# Tuning a nanobody against an archaeal NifU protein

The target is a NifU family protein, or possibly one domain of it, from a Candidatus Bathyarchaeota archaeon. This family is known for its role in iron-sulfur cluster assembly.

Target sequence: MYERVRRVLDEKVTPLLRAEGGFIKLIDVSEDGRVLVEMGGACAGCPFKQLTIKGFVERLVKQEVPEVREVQVLA

Starting nanobody (VHH): DVQLVESGGGLVQAGGSLRVSCAASGRTDSILAVGWFRQAPGKEREFVAAIEWYFGDTYYADSVKGRFTISRDSAKNTVYLQMNSLKPEDTAVYYCAAVVLFSAGPYSAEEIYNYWGQGTQVTVSS

Structure prediction before any mutation:
Amino acid sequence: MYERVRRVLDEKVTPLLRAEGGFIKLIDVSEDGRVLVEMGGACAGCPFKQLTIKGFVERLVKQEVPEVREVQVLA
Amino acid sequence: DVQLVESGGGLVQAGGSLRVSCAASGRTDSILAVGWFRQAPGKEREFVAAIEWYFGDTYYADSVKGRFTISRDSAKNTVYLQMNSLKPEDTAVYYCAAVVLFSAGPYSAEEIYNYWGQGTQVTVSS
């Protein structure tokens, strides 16, 4: 599960965040399908844009790795 | 950067059909959505249709709903607008545009689109 999630983030999410001046880093994938990520860069101080990006990332990861239940952003 | 080139415009009789294409090149891995807008002479540019790049959800203006279909060929980085049952009121320059920055705004809002094509003329005669 970890490697499949990492691949989605690297191949599909990272290019999208680069346009924003941002990055994403995979921290952990639990056996129950919880994914923990760190996000940062130019959009780190904008809570509404960050929430929109989190929602998009979660939808995309679930589409590609159906075992994923949620994506959480490290606080 | 993203480059967008429209093609397939032309002259068509009322009631006819036409398909316009939007070919994307450059940093296409950054595209979130593609939309079609149109501008008739003396009028403001208006939203026609949009498609989400990765998710495939589609959106249509009420004036074209049921007559126009937006689609994407994932293998070719190309978005199509199939226009059926054309009316003289559909005469306009048709522009495609790409969203590459995350926004809370609706796909009908011009301001969320970051890159624009040059337009292709569609003329529907009586």

The site is a helical surface that includes the target's Pro15, Leu16, Ala19, Glu20, Ile53, Phe56, Arg59, Leu60 and Gln63. All three of the nanobody's CDR loops reach it. Numbering runs sequentially along each chain, with no antibody scheme applied.

The structures and binding outcomes here are computed predictions, not measurements. A script picks the mutations, all in the binder, and each candidate is built from the best design so far and compared with it.

## The CDR1 and CDR2 contacts

We begin with S30R in CDR1, where Ser30 only grazes the target's Pro15, Leu16 and Ala19. The predicted call is that it reduces binding. No reliable pose emerges, so the contacts offer no explanation, and the starting design stays.

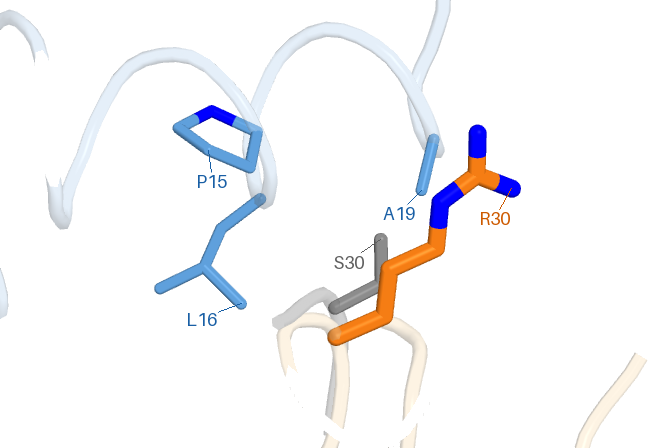
S30R beside the target's Pro15, Leu16 and Ala19, with the old side chain in gray, the new one in orange and target residues in blue. The close-ups each come from a single predicted structure, whose polar contacts are dashed; the text goes by what most predictions agree on, which may be fewer bonds.

Next come E52T and F55Y in CDR2. Glu52 forms a salt bridge with the target's Arg59, while Phe55 lies against its Phe56, Arg59, Leu60 and Gln63. Due to this pair, the modelled interaction is undermined, and the binder's placement becomes uncertain. Threonine gives up a charge pair and tyrosine brings a hydroxyl to a largely greasy patch, so either could be responsible.

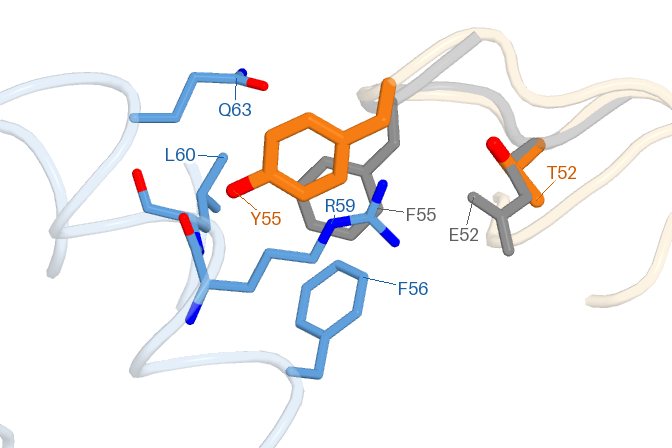
F55Y and E52T laid onto the earlier design's pose, near the target's Phe56, Arg59, Leu60 and Gln63.

Another candidate combines D29W in CDR1 with Y54Q in CDR2. Asp29 rests on the target's Pro15, and Tyr54 on its Leu16. Once both are made, the binder is expected to grip more tightly, and this becomes the best design so far.

Trp29 covers Pro15 and Leu16, while Gln54 sits against Leu60. In CDR3, Phe102 gains contact with the target's Leu17, and Ser103 gains a backbone hydrogen bond to its Thr52. An indole plausibly suits the nonpolar Pro15 surface better than a carboxylate does, but the two mutations can't be credited separately.

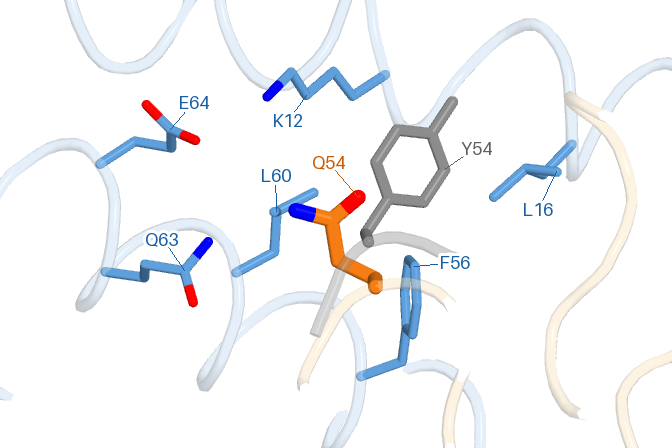
Y54Q among the target's Lys12, Leu16, Phe56, Leu60, Gln63 and Glu64.

## Around Glu20 and behind the interface

L101R changes a CDR3 leucine that leans on the target's Glu20. The prediction is enhanced binding, so the mutation is carried forward. Arg101 leans on the same glutamate. No salt bridge is seen, but a long, positive side chain probably keeps the packing while complementing the nearby negative charge.

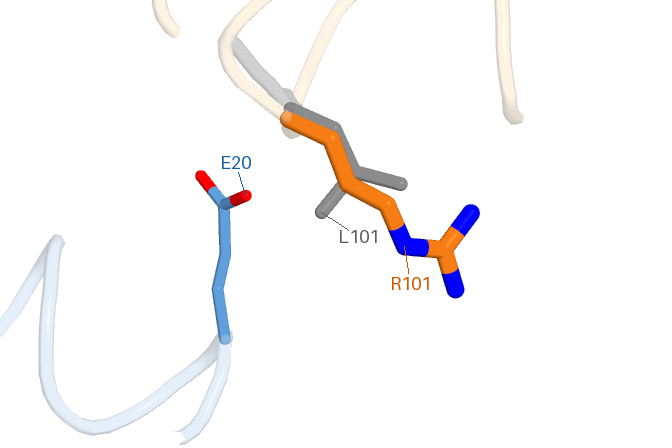
L101R next to the target's Glu20.

V34M alters a CDR1 residue with no stable contact to the target. With it, the computed interaction is reinforced, and it joins the best design so far. Met34 makes no stable contact either, and the binder's Glu52 loses its salt bridge to Arg59. The contacts don't explain the gain, although different packing within the nanobody could shift its loops. That particular bridge appears dispensable here.

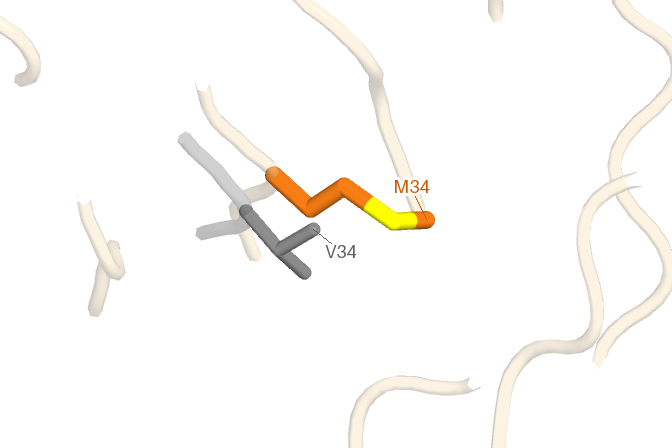
V34M, with no target residue close enough to be drawn.

## The edges of the site

S30F and S103Q arrive together. Ser30 now just brushes the target's Leu16, and Ser103 has its backbone hydrogen bond to Thr52. Once these are made, the predicted grip is far looser.

Gln103 retains the hydrogen bond and Phe30 settles on the target's Ala19, but the binder's Trp29 loses both Pro15 and Ala19, which it had also come to touch. Phe30 may be displacing its neighbour, though a cost from Gln103 can't be excluded.

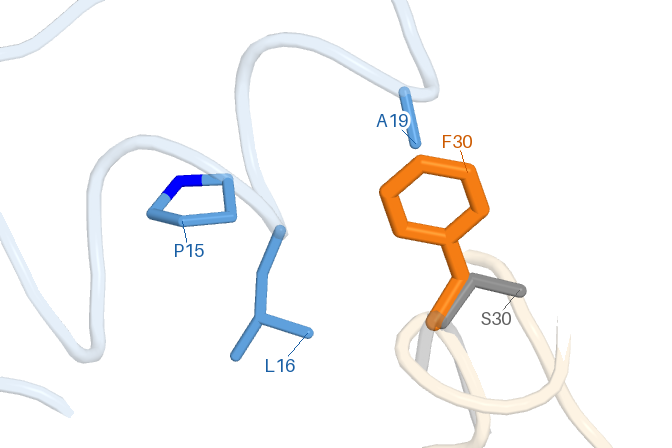
S30F near the target's Pro15, Leu16 and Ala19.

A109R changes a CDR3 alanine that has no lasting contact with the target. The predicted call is a large reduction in binding, with no dependable pose. The contacts give no reason, but a bulky, charged residue might disturb how the loop folds.

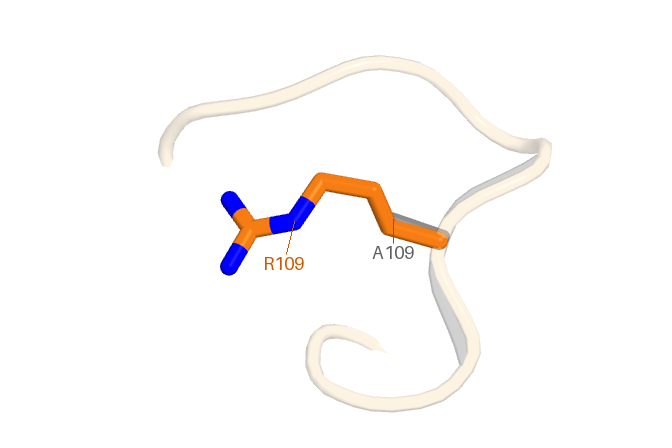
A109R laid onto the earlier design's pose, with no target residue close enough to be drawn.

R101S shortens the side chain resting on the target's Glu20. Due to this mutation, the modelled interaction is badly undermined. Ser101 hardly reaches the glutamate. Leucine and arginine both pack there, so reach seems to matter, with positive charge a likely bonus.

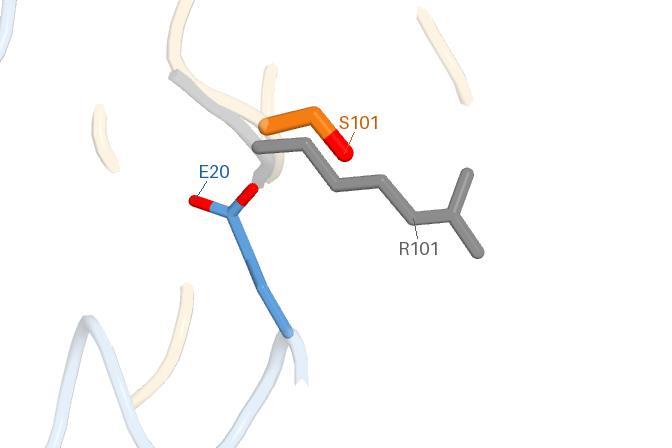
R101S beside the target's Glu20.

The next candidate pairs F55E with S103G. Phe55 covers the target's Phe56, Arg59 and Leu60, and Ser103 bonds to Thr52 through the backbone. With both in place, the binder is expected to hold on much more loosely, and no convincing pose is found. Glutamate might pair with Arg59, but it is a poor partner for the two hydrophobic residues. Glycine could also make CDR3 floppier, and the effects can't be separated.

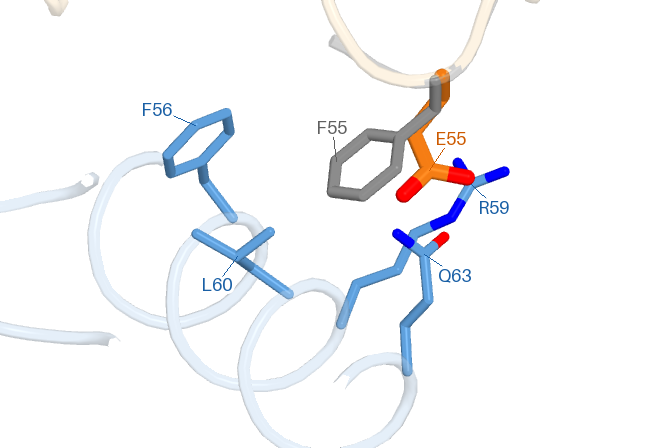
F55E laid onto the earlier design's pose, by the target's Phe56, Arg59, Leu60 and Gln63.

R27E and A104G act on opposite sides of the site. Arg27 in CDR1 skims the target's Ala19, while Ala104 in CDR3 nestles against its Phe48. Predicted binding drops sharply, and the complex has no trustworthy arrangement. Glycine removes the methyl group available to Phe48, and the charge reversal may be unwelcome near the target's Glu20. Either or both could matter.

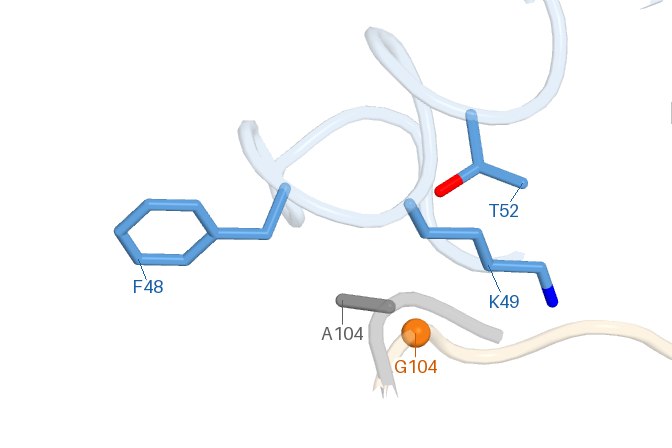
A104G laid onto the earlier design's pose, near the target's Phe48, Lys49 and Thr52.

## The hydrophobic centre and the Pro15 rim

F102L changes a CDR3 residue surrounded by the target's Leu16, Leu17, Lys49, Ile53 and Phe56, with a backbone hydrogen bond to Glu20. Due to this swap, the computed interaction is severely undermined, and the pose becomes unreliable. Leucine is hydrophobic too, which suggests that this pocket also needs the size and flat shape of a phenyl ring.

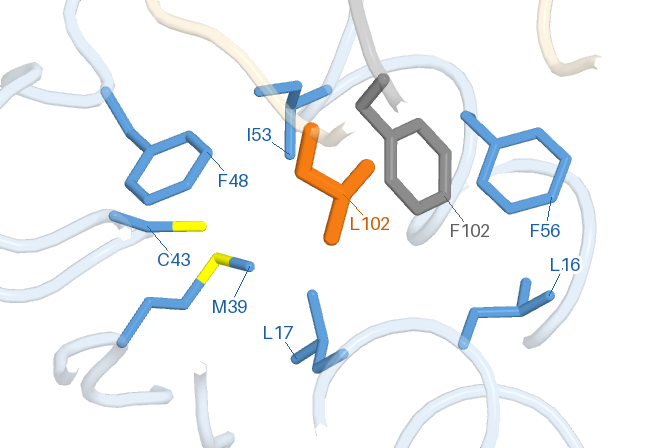
F102L with the target's Leu16, Leu17, Met39, Cys43, Phe48, Ile53 and Phe56.

S30R returns, this time with G105L. Ser30 lightly touches the target's Leu16, and Gly105 in CDR3 has no steady contact. Once both are made, the binder is predicted to grip more tightly, and both are carried forward.

Arg30 lies against the target's Ala19, while Leu105 still has no regular partner on the target. Arginine may add useful surface and leucine may stiffen the loop. Since S30R alone fares worse in the starting design, the gain could come from G105L, from the changed surroundings of position 30, or from both.

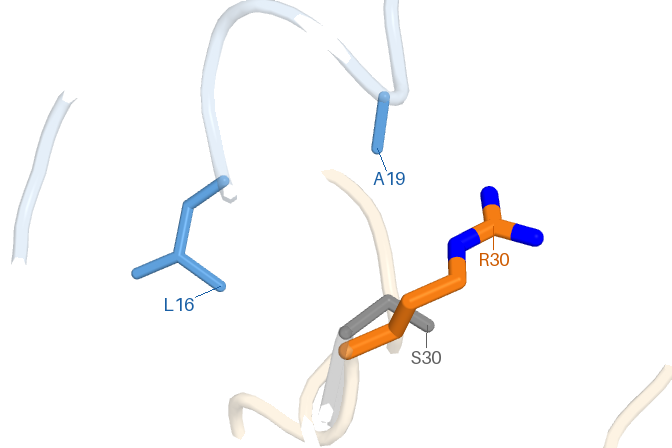
S30R beside the target's Leu16 and Ala19.

F102Y adds a hydroxyl to the ring held among the target's Leu16, Leu17, Lys49, Ile53 and Phe56. The predicted call is greatly reduced binding, without a credible pose. Taken with the leucine result, this suggests a closely fitted pocket that has no room or polar partner for the extra group.

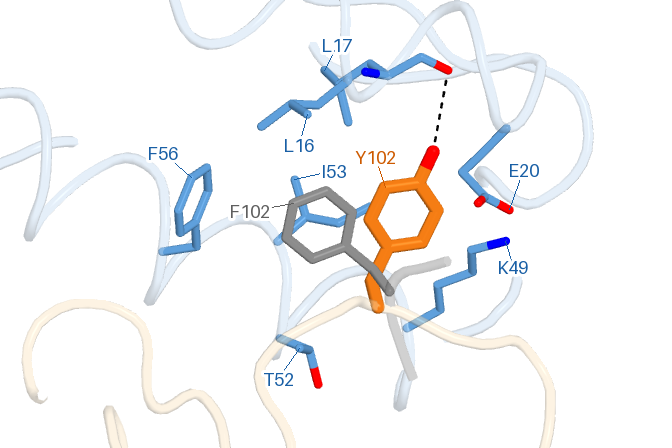
F102Y among the target's Leu16, Leu17, Glu20, Lys49, Thr52, Ile53 and Phe56.

W29L replaces the tryptophan spanning the target's Pro15 and Ala19. With this change, the modelled interaction is heavily undermined and the binder can't be placed with confidence. Leucine probably covers too little of this rim. Because the mutation comes alone, it supports a real contribution from Trp29 in this design.

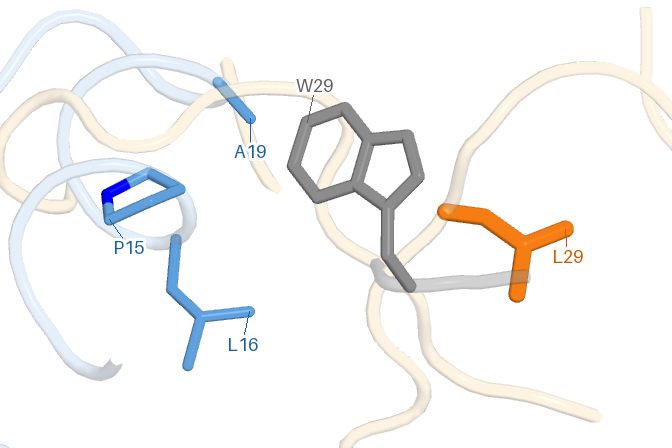
W29L laid onto the earlier design's pose, by the target's Pro15, Leu16 and Ala19.

## Around Phe56 and the adjoining pocket

Q54M comes with V100K. Gln54 sits on the target's Phe56 and Leu60, while Val100 in CDR3 makes only glancing contact with Glu20. Once they are made, the expected grip is much looser.

Met54 keeps the same partners, and Lys100 forms no stable contact, even with the glutamate. These small contact changes don't account for so large a drop. Lysine might disrupt the base of CDR3, but neither mutation is tested alone.

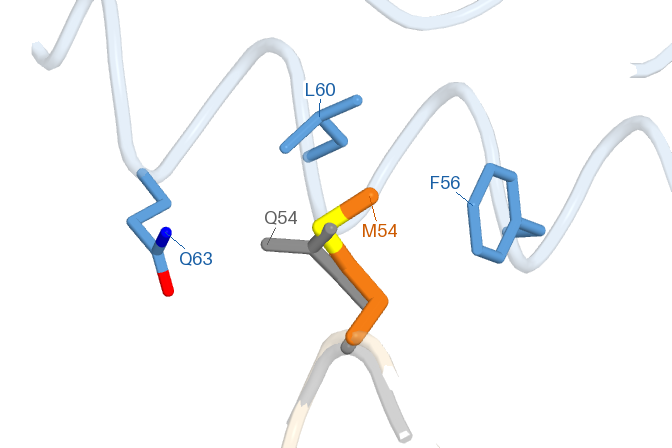
Q54M near the target's Phe56, Leu60 and Gln63.

F55S and F102W change both binder rings that touch the target's Phe56. Phe55 also covers Arg59 and Leu60, and Phe102 occupies the pocket by Leu17 and Ile53. The prediction is a steep loss of binding, with no well-defined pose. Serine likely leaves one patch uncovered while tryptophan may overfill the other, and their shares of the loss are unknown.

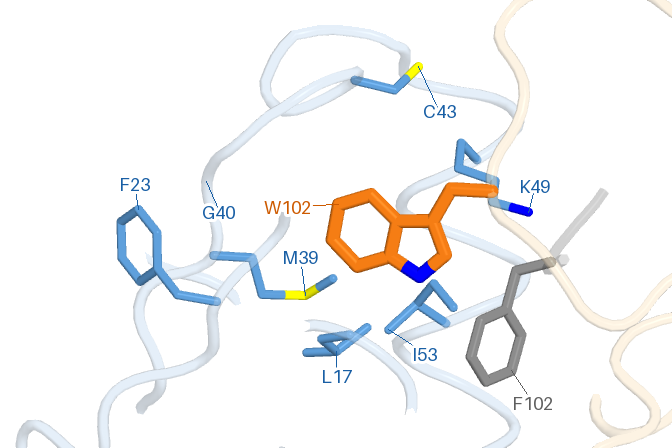
F102W with the target's Leu17, Phe23, Met39, Gly40, Cys43, Lys49 and Ile53.

Another candidate joins R30F and F102D. Arg30 rests on the target's Ala19, and Phe102 fills the pocket while its backbone bonds to Glu20. Due to the pair, the computed interaction is greatly undermined, leaving the pose unresolved. A small, charged aspartate in a hydrophobic pocket is the obvious suspect, although phenylalanine at position 30 also features in an earlier large loss.

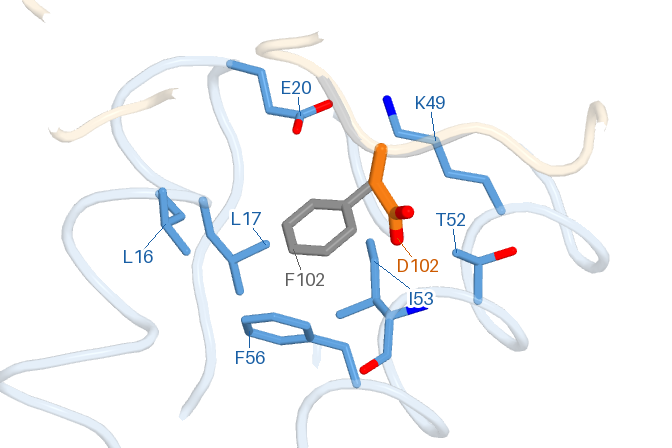
F102D laid onto the earlier design's pose, among the target's Leu16, Leu17, Glu20, Lys49, Thr52, Ile53 and Phe56.

E52W enlarges a CDR2 residue that by now scarcely meets the target's Phe56. Once it is made, the binder is predicted to grip far more loosely. Trp52 does press on Phe56, and the binder's Phe55 regains the target's Gln63, but Arg101 comes away from Glu20. The added bulk may tilt the nanobody, gaining contact under CDR2 at the expense of CDR3.

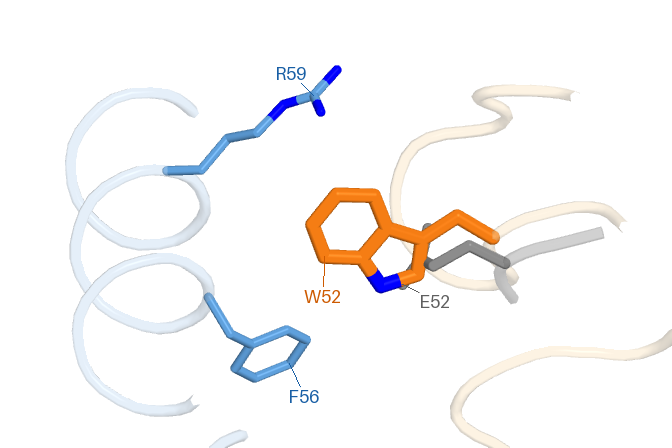
E52W beside the target's Phe56 and Arg59.

F102N and A104N put amides into CDR3, replacing the ring in the pocket by the target's Leu17 and Ile53 and the alanine against its Phe48. The predicted call is much weaker binding, and no reliable complex results. Both swaps bring polar groups to nonpolar surfaces. The other results at position 102 suggest that losing the ring could be enough, but this pair doesn't isolate it.

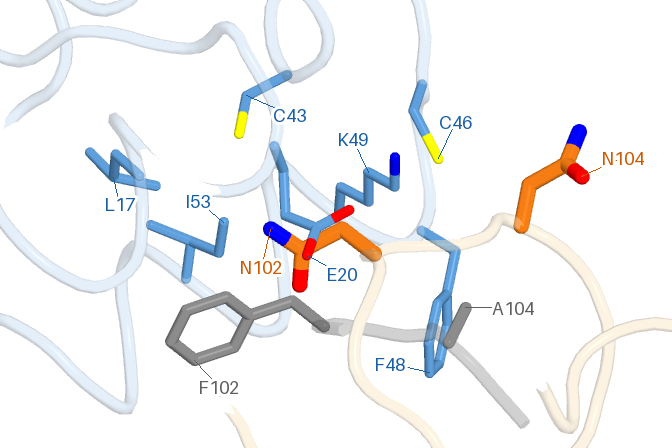
F102N and A104N near the target's Leu17, Glu20, Cys43, Cys46, Phe48, Lys49 and Ile53.

## The whole interface

The best design overall carries D29W, S30R, V34M, Y54Q, L101R and G105L. It is predicted to bind far better than the starting nanobody, and its interface is modelled with confidence.

Final sequence: DVQLVESGGGLVQAGGSLRVSCAASGRTWRILAMGWFRQAPGKEREFVAAIEWQFGDTYYADSVKGRFTISRDSAKNTVYLQMNSLKPEDTAVYYCAAVVRFSALPYSAEEIYNYWGQGTQVTVSS

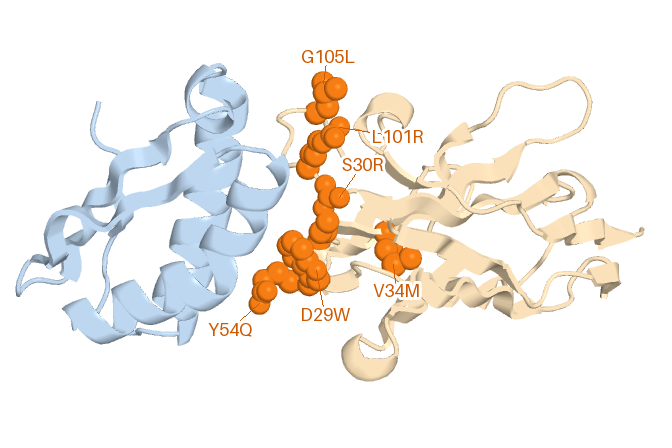
The final complex, with the target in pale blue, the binder in pale orange and side chains that differ from the start as orange spheres.

The predictions favor phenylalanine at binder position 102, filling the pocket formed by the target's Leu16, Leu17, Lys49, Ile53 and Phe56 and bonding to Glu20 through its backbone. Even leucine and tyrosine fare badly there. They also favor a broad aromatic, Trp29, over the target's Pro15 and Ala19, and a long, preferably positive side chain, Arg101, against Glu20.

The evidence is less direct for Phe55 on the target's Phe56, Arg59 and Leu60. Every candidate that replaces it does worse, but each has a second mutation. The same caveat applies to keeping Gln54 on Phe56 and Leu60, Ser103 by Thr52 and the small Ala104 against Phe48. The binder's Leu32 on Leu16 and its Asp57 salt bridge to Arg59 are present in both the starting and final designs, but go untested.

Away from the target, the predictions favor Met34 and, as a pair with Arg30 on Ala19, Leu105. They argue against shrinking residues 29, 101 or 102, putting polar groups into the central pocket, placing arginine at 109, and adding bulk that gains one contact while costing another, as tryptophan at 52 appears to do.